The target is bacterial adenosylmethionine decarboxylase: MDDTGYHYLIDAHVKHPTLLLDASRLKNIFAEALEGFSVLNFVDHKFGEGGGVTGLFLLAESHCSYHTYPESAYIAIDVFTCGREPSEIVPKLIDSLDCEHHVIRYQRRGTCAIPRALHGEPQAHCVEV

The starting design is a 64-residue minibinder: SKERRRRIYERQLAAFKARLREDVEAYKELSGADPEEVEAEFEEFVAKVEEAFEEAIRKIDAEQ

A model of the two together, with the target as the first chain:
């Protein structure tokens, strides 16, 4: 059984932090970036009067979420897929959010994420990341 | 398969809740907000998220 998942982590500063308070505009930006996917459901929440926005798009075998920190002009984005890489989502988001700085990290999850040197070991190991 | 897709959603829900808990704790520490009010907002949102995942699973179960 293939248990492989793919996780893209995007950390970004945006040029215009007021965008990070606007739940409706954020939903539209992400919905457009996800146009090629089958969206099954969406939920969001704005924490407190001046707090950030959290949103979650549920897709077929995938999800995309975001958490904003307007006081830092910062947004954290997670794209988690199974079986395939998302096409064009990341560049489109960076462009639409008007990011000033960004870092993209990519991780595999599942059996393949466990180092081969540990396969078949009789006991669990703690690995500093 | 439907069973594989269900397990994927269960894993995604758990990962999302763990991430959200980290964000909520950071917000409590950094904001001047009442931590009990923040926790109530978190619980309300988690309930919405859980319902969204259950609805997605129901859509999968209804596919034939």
């Amino acid at each position: 059984m293939d248990d492989t998942g793919y996780h893209y982590l995007i950390d970004a500063h945006v040029k215009h932090p007021t965008l990070l308070l606007d739940a409706s505009r954020l939903k539209n930006i992400f919905a457009e970036a996800l146009e090629g996917f089958s969206v099954l459901n969406f939920v969001d929440h704005k924490f407190g009067e001046g707090g950030g926005v959290t949103g979650l798009f549920l897709l077929a075998e995938s999800h995309c979420s975001y958490h904003t920190y307007p006081e830092s002009a910062y947004i954290a984005i997670d794209v988690f897929t199974c079986g395939r890489e998302p096409s064009e989502i990341v560049p489109k988001l960076i462009d639409s959010l008007d990011c000033e700085h960004h870092v993209i990290r990519y991780q595999r999850r599942g059996t393949c994420a466990i180092p081969r040197a540990l396969h078949g070991e009789p006991q669990a190991h703690c690995v500093e990341v | 398969s439907k069973e594989r897709r269900r397990r994927i959603y269960e894993r995604q829900l758990a990962a999302f809740k763990a991430r959200l808990r980290e964000d909520v704790e950071a917000y409590k520490e950094l904001s001047g907000a009442d931590p009990e009010e923040v926790e109530a907002e978190f619980e309300e949102f988690v309930a919405k998220v859980e319902e969204a995942f259950e609805e997605a699973i129901r859509k999968i179960d209804a596919e034939q």

The site is mostly a face of β-strands, with nonpolar patches at target Val43, Phe47, Leu56 and Leu58 beside the more polar His45, Thr54, His63, His67 and Tyr69. Target loops add the acidic Asp3, Glu61 and Glu71. The binder lays two helices against this surface.

All structures and effects on binding here are predicted by a model, and none is measured in a laboratory. Each step edits the best design so far, called the reference, and is compared with it.

## Step 1: positions 5 and 12

Arg5→Leu and Gln12→Glu, both in helix 1, leave computed binding about level. Arg5 rests against target Glu61, which leucine hardly reaches. Glu12 keeps the glutamine's contact with target His63 but loses target Ser62. These losses appear tolerable, though neither edit is kept.

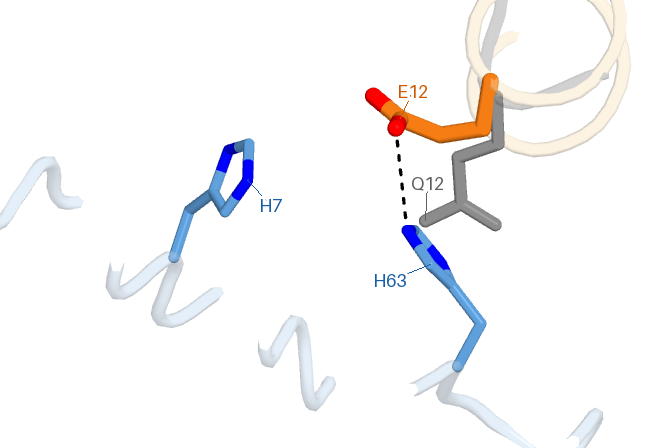
Gln12→Glu near target His7 and His63, with the old side chain in gray, the new one in orange and target residues in blue. Throughout, dashed lines are the polar contacts of just the one model drawn; the description keeps to bonds found in a majority of the models.

## Step 2: positions 45 and 53

With Phe45→Tyr and Phe53→Asp in helix 2, the modelled interaction gets weaker. In the reference, Phe45 lies across target Val43, Asp44, His45 and Thr54, while Phe53 covers target Leu56 and Leu58. The variant cannot be placed reliably, so its contacts are unknown. A carboxylate facing leucines is plausibly costly, but the tyrosine may contribute too.

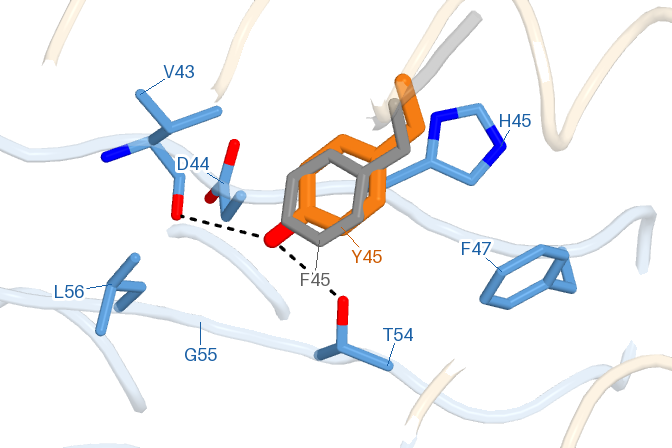
Phe45→Tyr among target Val43, Asp44, His45 and Thr54.

## Step 3: positions 20 and 45

Leu20→Val with Phe45→His comes out behind in the prediction. Leu20, in helix 1, normally touches target Phe47. Valine is shorter, and histidine is smaller and more polar than phenylalanine, so both helices may lose nonpolar packing. With no trustworthy placement of this variant, that remains a guess. The starting design is still the reference.

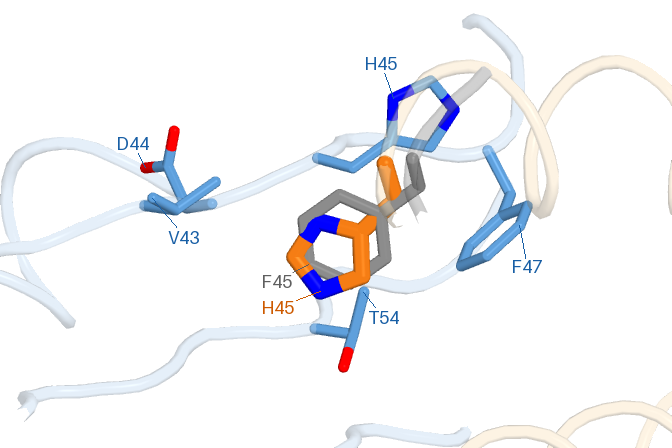
Binder Phe45→His beside target Val43, His45, Phe47 and Thr54.

## Step 4: positions 7 and 19

The helix 1 edits Arg7→Tyr and Arg19→Lys make little difference to predicted binding. Position 7 has almost no contact in either form. Arg19 leans on target His67 and forms a salt bridge with target Asp78, whereas lysine only grazes the histidine. The bridge therefore seems dispensable. The reference stays.

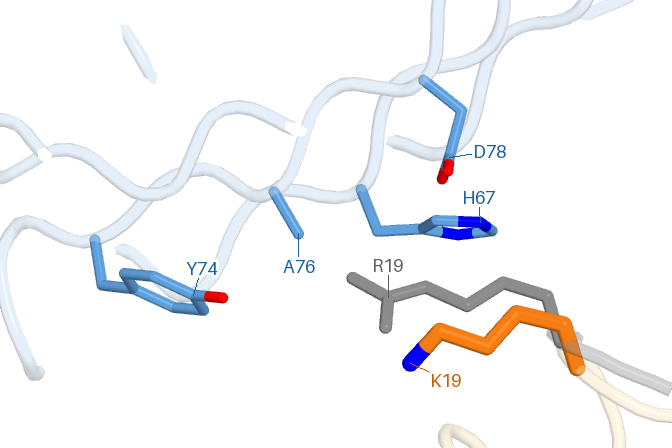
Arg19→Lys near target His67, Tyr74, Ala76 and Asp78.

## Step 5: positions 38 and 48

Val38→Leu and Lys48→Arg, both in helix 2, send computed binding sharply up. Val38 makes no lasting contact, but the longer leucine reaches target Phe47, a ring that binder Leu20 and Val24 also touch. Arg48 keeps the lysine's hydrogen bond to the backbone of target Asp44. Elsewhere, binder Arg4 gains a salt bridge to target Asp3, and binder Asp23 and Tyr27 settle against target Tyr69 and Gly52, respectively.

Fuller burial of target Phe47 is a plausible explanation, although neither edit is tested alone. Both enter the new reference.

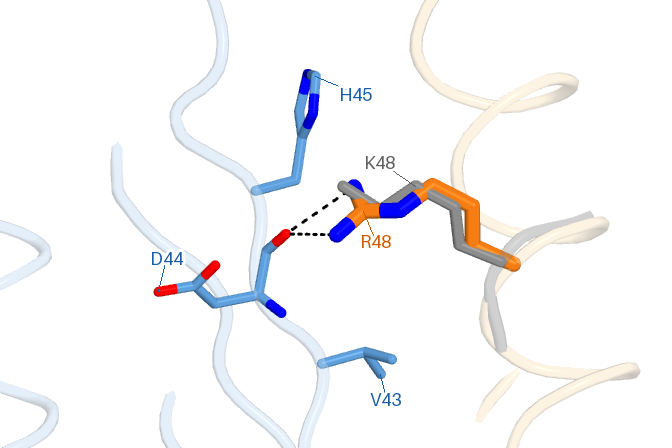
Lys48→Arg alongside target Val43, Asp44 and His45.

## Step 6: positions 27 and 59

After Tyr27→Val and Lys59→Phe, the modelled interaction is far weaker. Tyr27, in helix 1, fits against target Phe47, Gly51, Gly52 and Tyr69 and hydrogen-bonds to the backbone of target Gly52 and Thr68. Valine, lacking both reach and a hydroxyl, holds none of this. In helix 2, Phe59 replaces a hydrogen bond to the backbone of target Leu40 with simple packing. The missing tyrosine looks like the greater loss, and both edits are dropped.

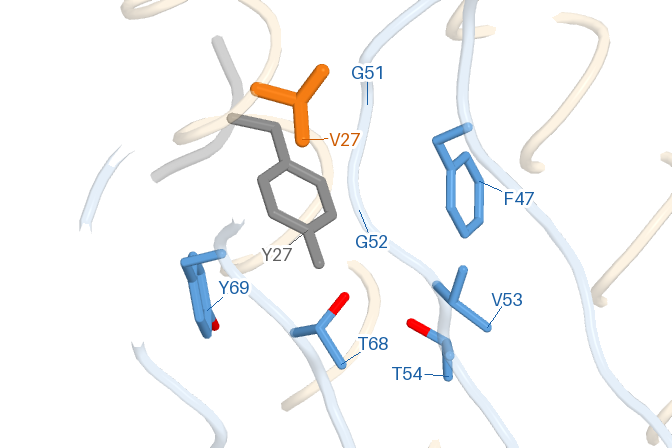
Tyr27→Val facing target Phe47, Gly52, Thr68 and Tyr69.

## Step 7: positions 26 and 49

Ala26→Ile plus Val49→Ala roughly ties with the reference in the prediction. Isoleucine makes fuller contact with target Tyr69 than alanine does, while position 49 only brushes target Val43 and Leu56 with either side chain. Binder Ile8 and Gln12 lose target Cys82 and Phe80, respectively, which may offset any gain. Neither edit is carried forward.

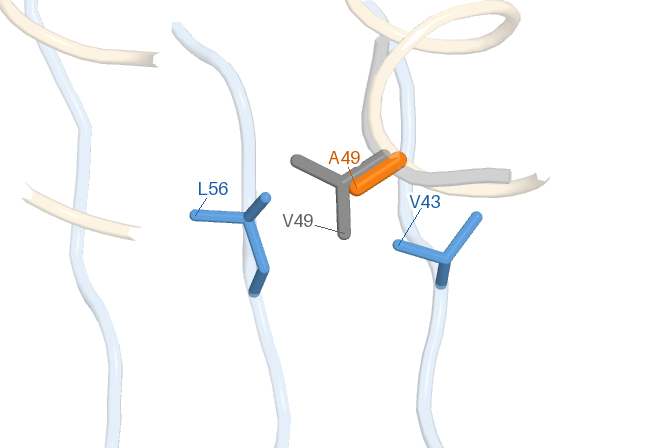
Val49→Ala opposite target Val43 and Leu56.

## Step 8: positions 27 and 45

Tyr27→Leu and Phe45→Tyr take computed binding a long way down. Leu27 retains only target Phe47 and cannot make the tyrosine's hydrogen bonds. Tyr45 keeps the phenylalanine's neighbours, adds target Phe47 and bonds to the backbone of target Val43 and Thr54. Together with step 6, this points toward the loss of Tyr27, though burying a hydroxyl at position 45 may carry its own cost. The reference is unchanged.

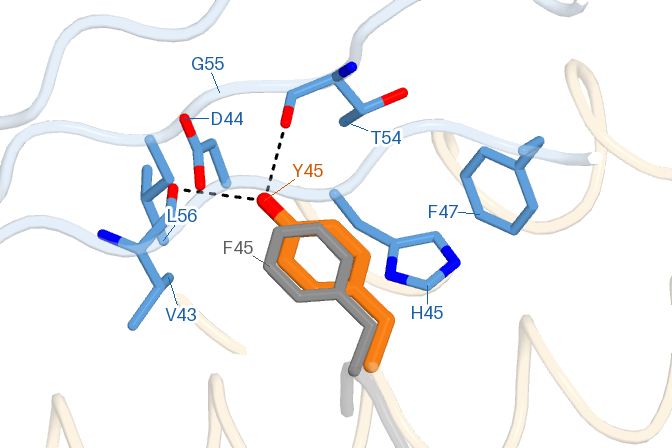
Phe45→Tyr against target Val43, His45, Phe47 and Thr54.

## Step 9: positions 23 and 52

Asp23→Tyr with Ala52→Met comes out ahead in the prediction. Ala52 touches only target Asn41, whereas methionine extends from helix 2 to target Phe42, Val43, Leu56 and Leu58 as well. Its flexible, nonpolar chain seems well suited to that patch, even though a backbone hydrogen bond to the asparagine is lost.

In helix 1, Tyr23 gives up the aspartate's hydrogen bonds to target His67 and Tyr69 but still touches both. It also reaches target Phe47 and takes over from binder Tyr27 the bond to the backbone of target Thr68. The credit cannot be divided, and both edits join the reference.

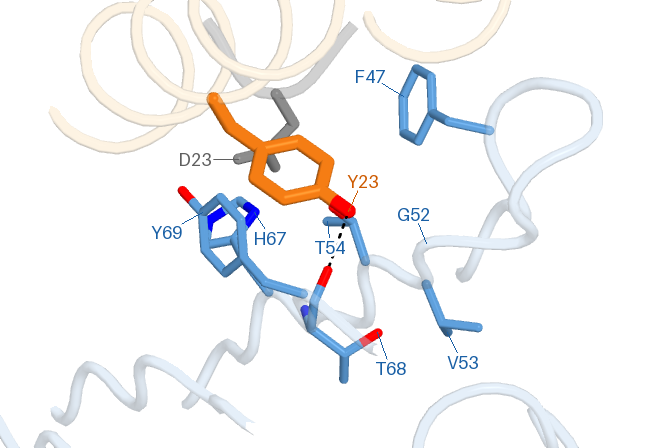
Asp23→Tyr among target Phe47, His67, Thr68 and Tyr69.

## Step 10: positions 19 and 33

With Arg19→Asp and Ala33→Ser, the modelled interaction holds steady. Asp19 loses the contact with target His67 and puts a negative charge near target Asp78. Ser33, in the binder's loop, hydrogen-bonds to the backbone of target Glu49, and binder Arg4 regains its salt bridge to target Asp3. These effects may cancel, or each may be small. The pair is not kept.

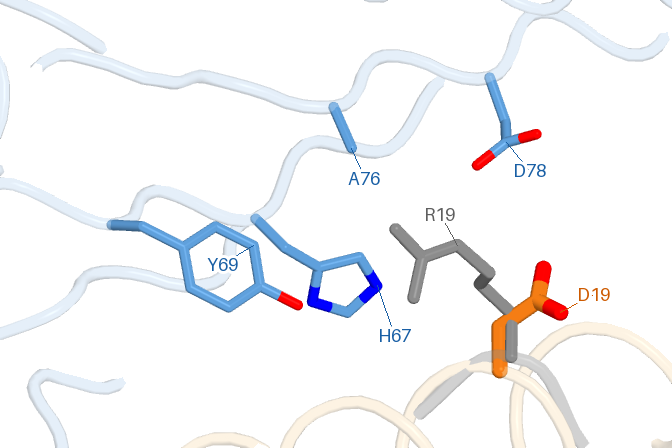
Arg19→Asp near target His67, Tyr69 and Asp78.

## Step 11: positions 23 and 33

Tyr23→Thr and Ala33→Ser make the modelled interaction stronger. Threonine stays against target His67 and Tyr69 and hydrogen-bonds to the latter. Binder Tyr27 recovers target Tyr69 and its bond to the backbone of target Thr68, while losing the one to target Gly52. Binder Leu30 now meets target Glu71.

Ser33 has no persistent contact this time, so the likelier explanation is that a smaller residue 23 stops competing with Tyr27 for the same spot. Both edits pass into the reference.

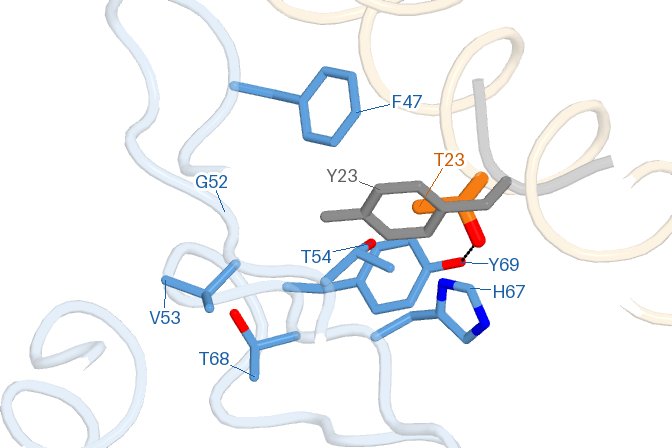
Tyr23→Thr beside target Phe47, His67, Thr68 and Tyr69.

## Step 12: positions 5 and 9

For Arg5→Phe with Tyr9→Asp, computed binding goes down. Phe5 still touches target Glu61 but cannot form the salt bridge that arginine makes in this reference. Tyr9 lies against target Leu58 and Glu61 and bonds to the backbone of target Leu59 and Glu61, while aspartate scarcely reaches Leu58. Removing a positive charge and adding a negative one probably suits this acidic loop poorly, on top of the lost ring. Both edits are discarded.

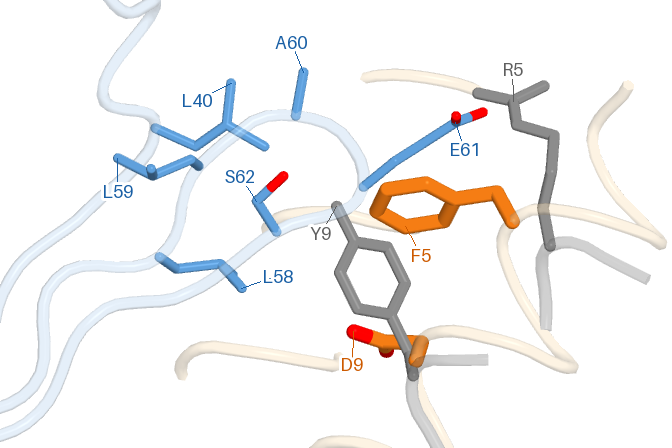
Tyr9→Asp and Arg5→Phe near target Leu58, Leu59 and Glu61.

## Step 13: positions 16 and 30

Phe16→Ala and Leu30→Arg leave predicted binding much as it is. Phe16, in the middle of helix 1, covers target Thr54, Leu56, Ser65 and His67, and alanine gives up nearly all of that. In the binder's loop, Arg30 adds a salt bridge to the existing contact with target Glu71. Either the new charge pair compensates, or Phe16 matters less than its contacts suggest. The reference stands.

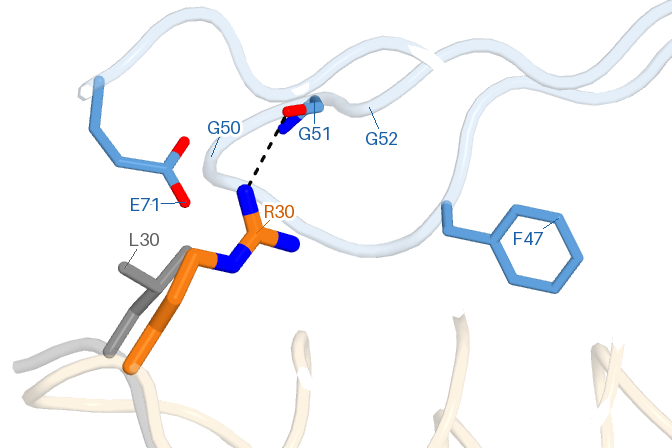
Leu30→Arg near target Phe47, Gly50, Gly51 and Glu71.

## Step 14: positions 4 and 16

Arg4→His with Phe16→Met falls behind in the prediction and is not kept. His4 touches target Asp3 as arginine does, and Met16 retains the ring's partners except target Thr54. Binder Arg11, however, loses its salt bridge to target Asp3 and sits near the like charge of target Arg109. Since alanine at position 16 is tolerated in step 13, this disturbance may matter, but the contacts do not settle the cause.

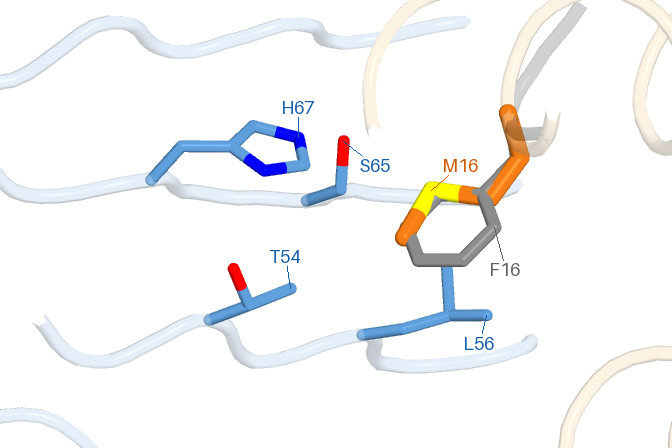
Phe16→Met over target Thr54, Leu56, Ser65 and His67.

## Step 15: positions 16 and 45

Phe16→Leu and Phe45→Ala make the modelled interaction much weaker. Leu16 holds only target Leu56. Ala45 holds only target His45, letting go of Val43, Asp44, Phe47 and Thr54. Both helices thus lose an aromatic cover over the strands. Step 13 suggests that position 45 accounts for more of the drop, though the two losses may compound. Neither edit is retained.

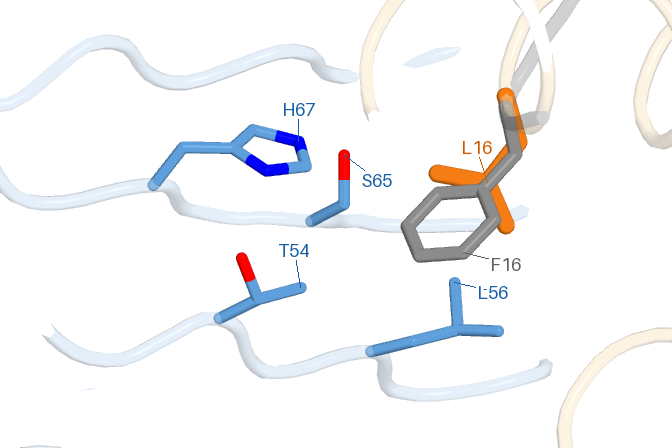
Phe16→Leu facing target Thr54, Leu56, Ser65 and His67.

## Step 16: positions 5 and 41

With Arg5→Pro and Glu41→Arg, computed binding goes down. Proline touches target Glu61 without the salt bridge and may also disturb helix 1. In helix 2, Arg41 still lies against target His45 and Phe47 but lacks the glutamate's hydrogen bonds to target His45 and the backbone of target Gly48. Either edit could be responsible, and both are dropped.

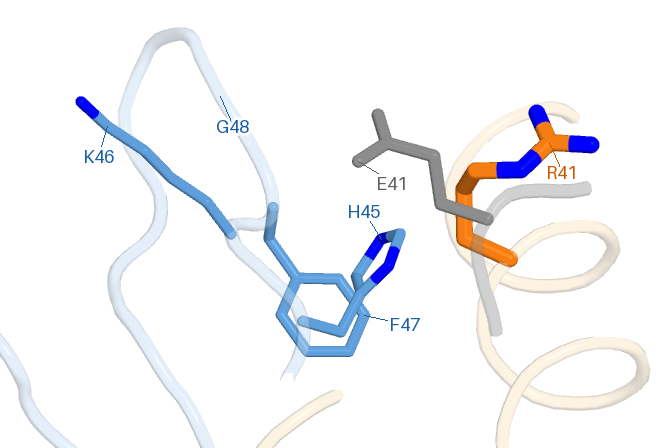
Glu41→Arg beside target His45, Lys46, Phe47 and Gly48.

## The resulting design

The best design is the reference from step 11, far ahead of the start in predicted binding. Its net edits are Asp23→Thr, Ala33→Ser, Val38→Leu, Lys48→Arg and Ala52→Met.

Its sequence is: SKERRRRIYERQLAAFKARLRETVEAYKELSGSDPEELEAEFEEFVARVEEMFEEAIRKIDAEQ

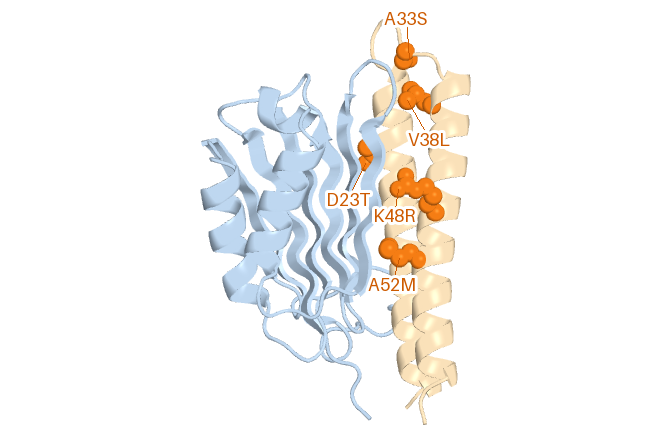
The final complex, with the target in pale blue, the binder in pale orange and side chains that differ from the start as orange spheres.

## What the target wants

The predictions favor broad nonpolar coverage of the strands, with hydrogen bonds to exposed target backbone. Because every step pairs two edits, preferences at single positions are inferences.

The best-supported anchors are binder Tyr27, which combines ring packing with backbone bonding, and Phe45, which spans target Val43, His45 and Thr54. Every variant replacing either has weaker computed binding. The favored designs also have nonpolar side chains long enough to reach the surface: Leu38 at target Phe47, and Met52 with Phe53 at target Leu56 and Leu58. Position 23 does best with a small polar residue, threonine, that leaves room for Tyr27. Around this core, the predictions favor keeping Tyr9 and Glu41 for their hydrogen bonds. Phe16 is a reasonable choice on mixed evidence, while binder positions 7, 19, 26 and 49 appear tolerant.

The predictions argue against shrinking the anchors, adding polarity at position 45, placing aspartate at 9 or 53 beside the target's leucines, and combining proline at 5 with a charge reversal at 41.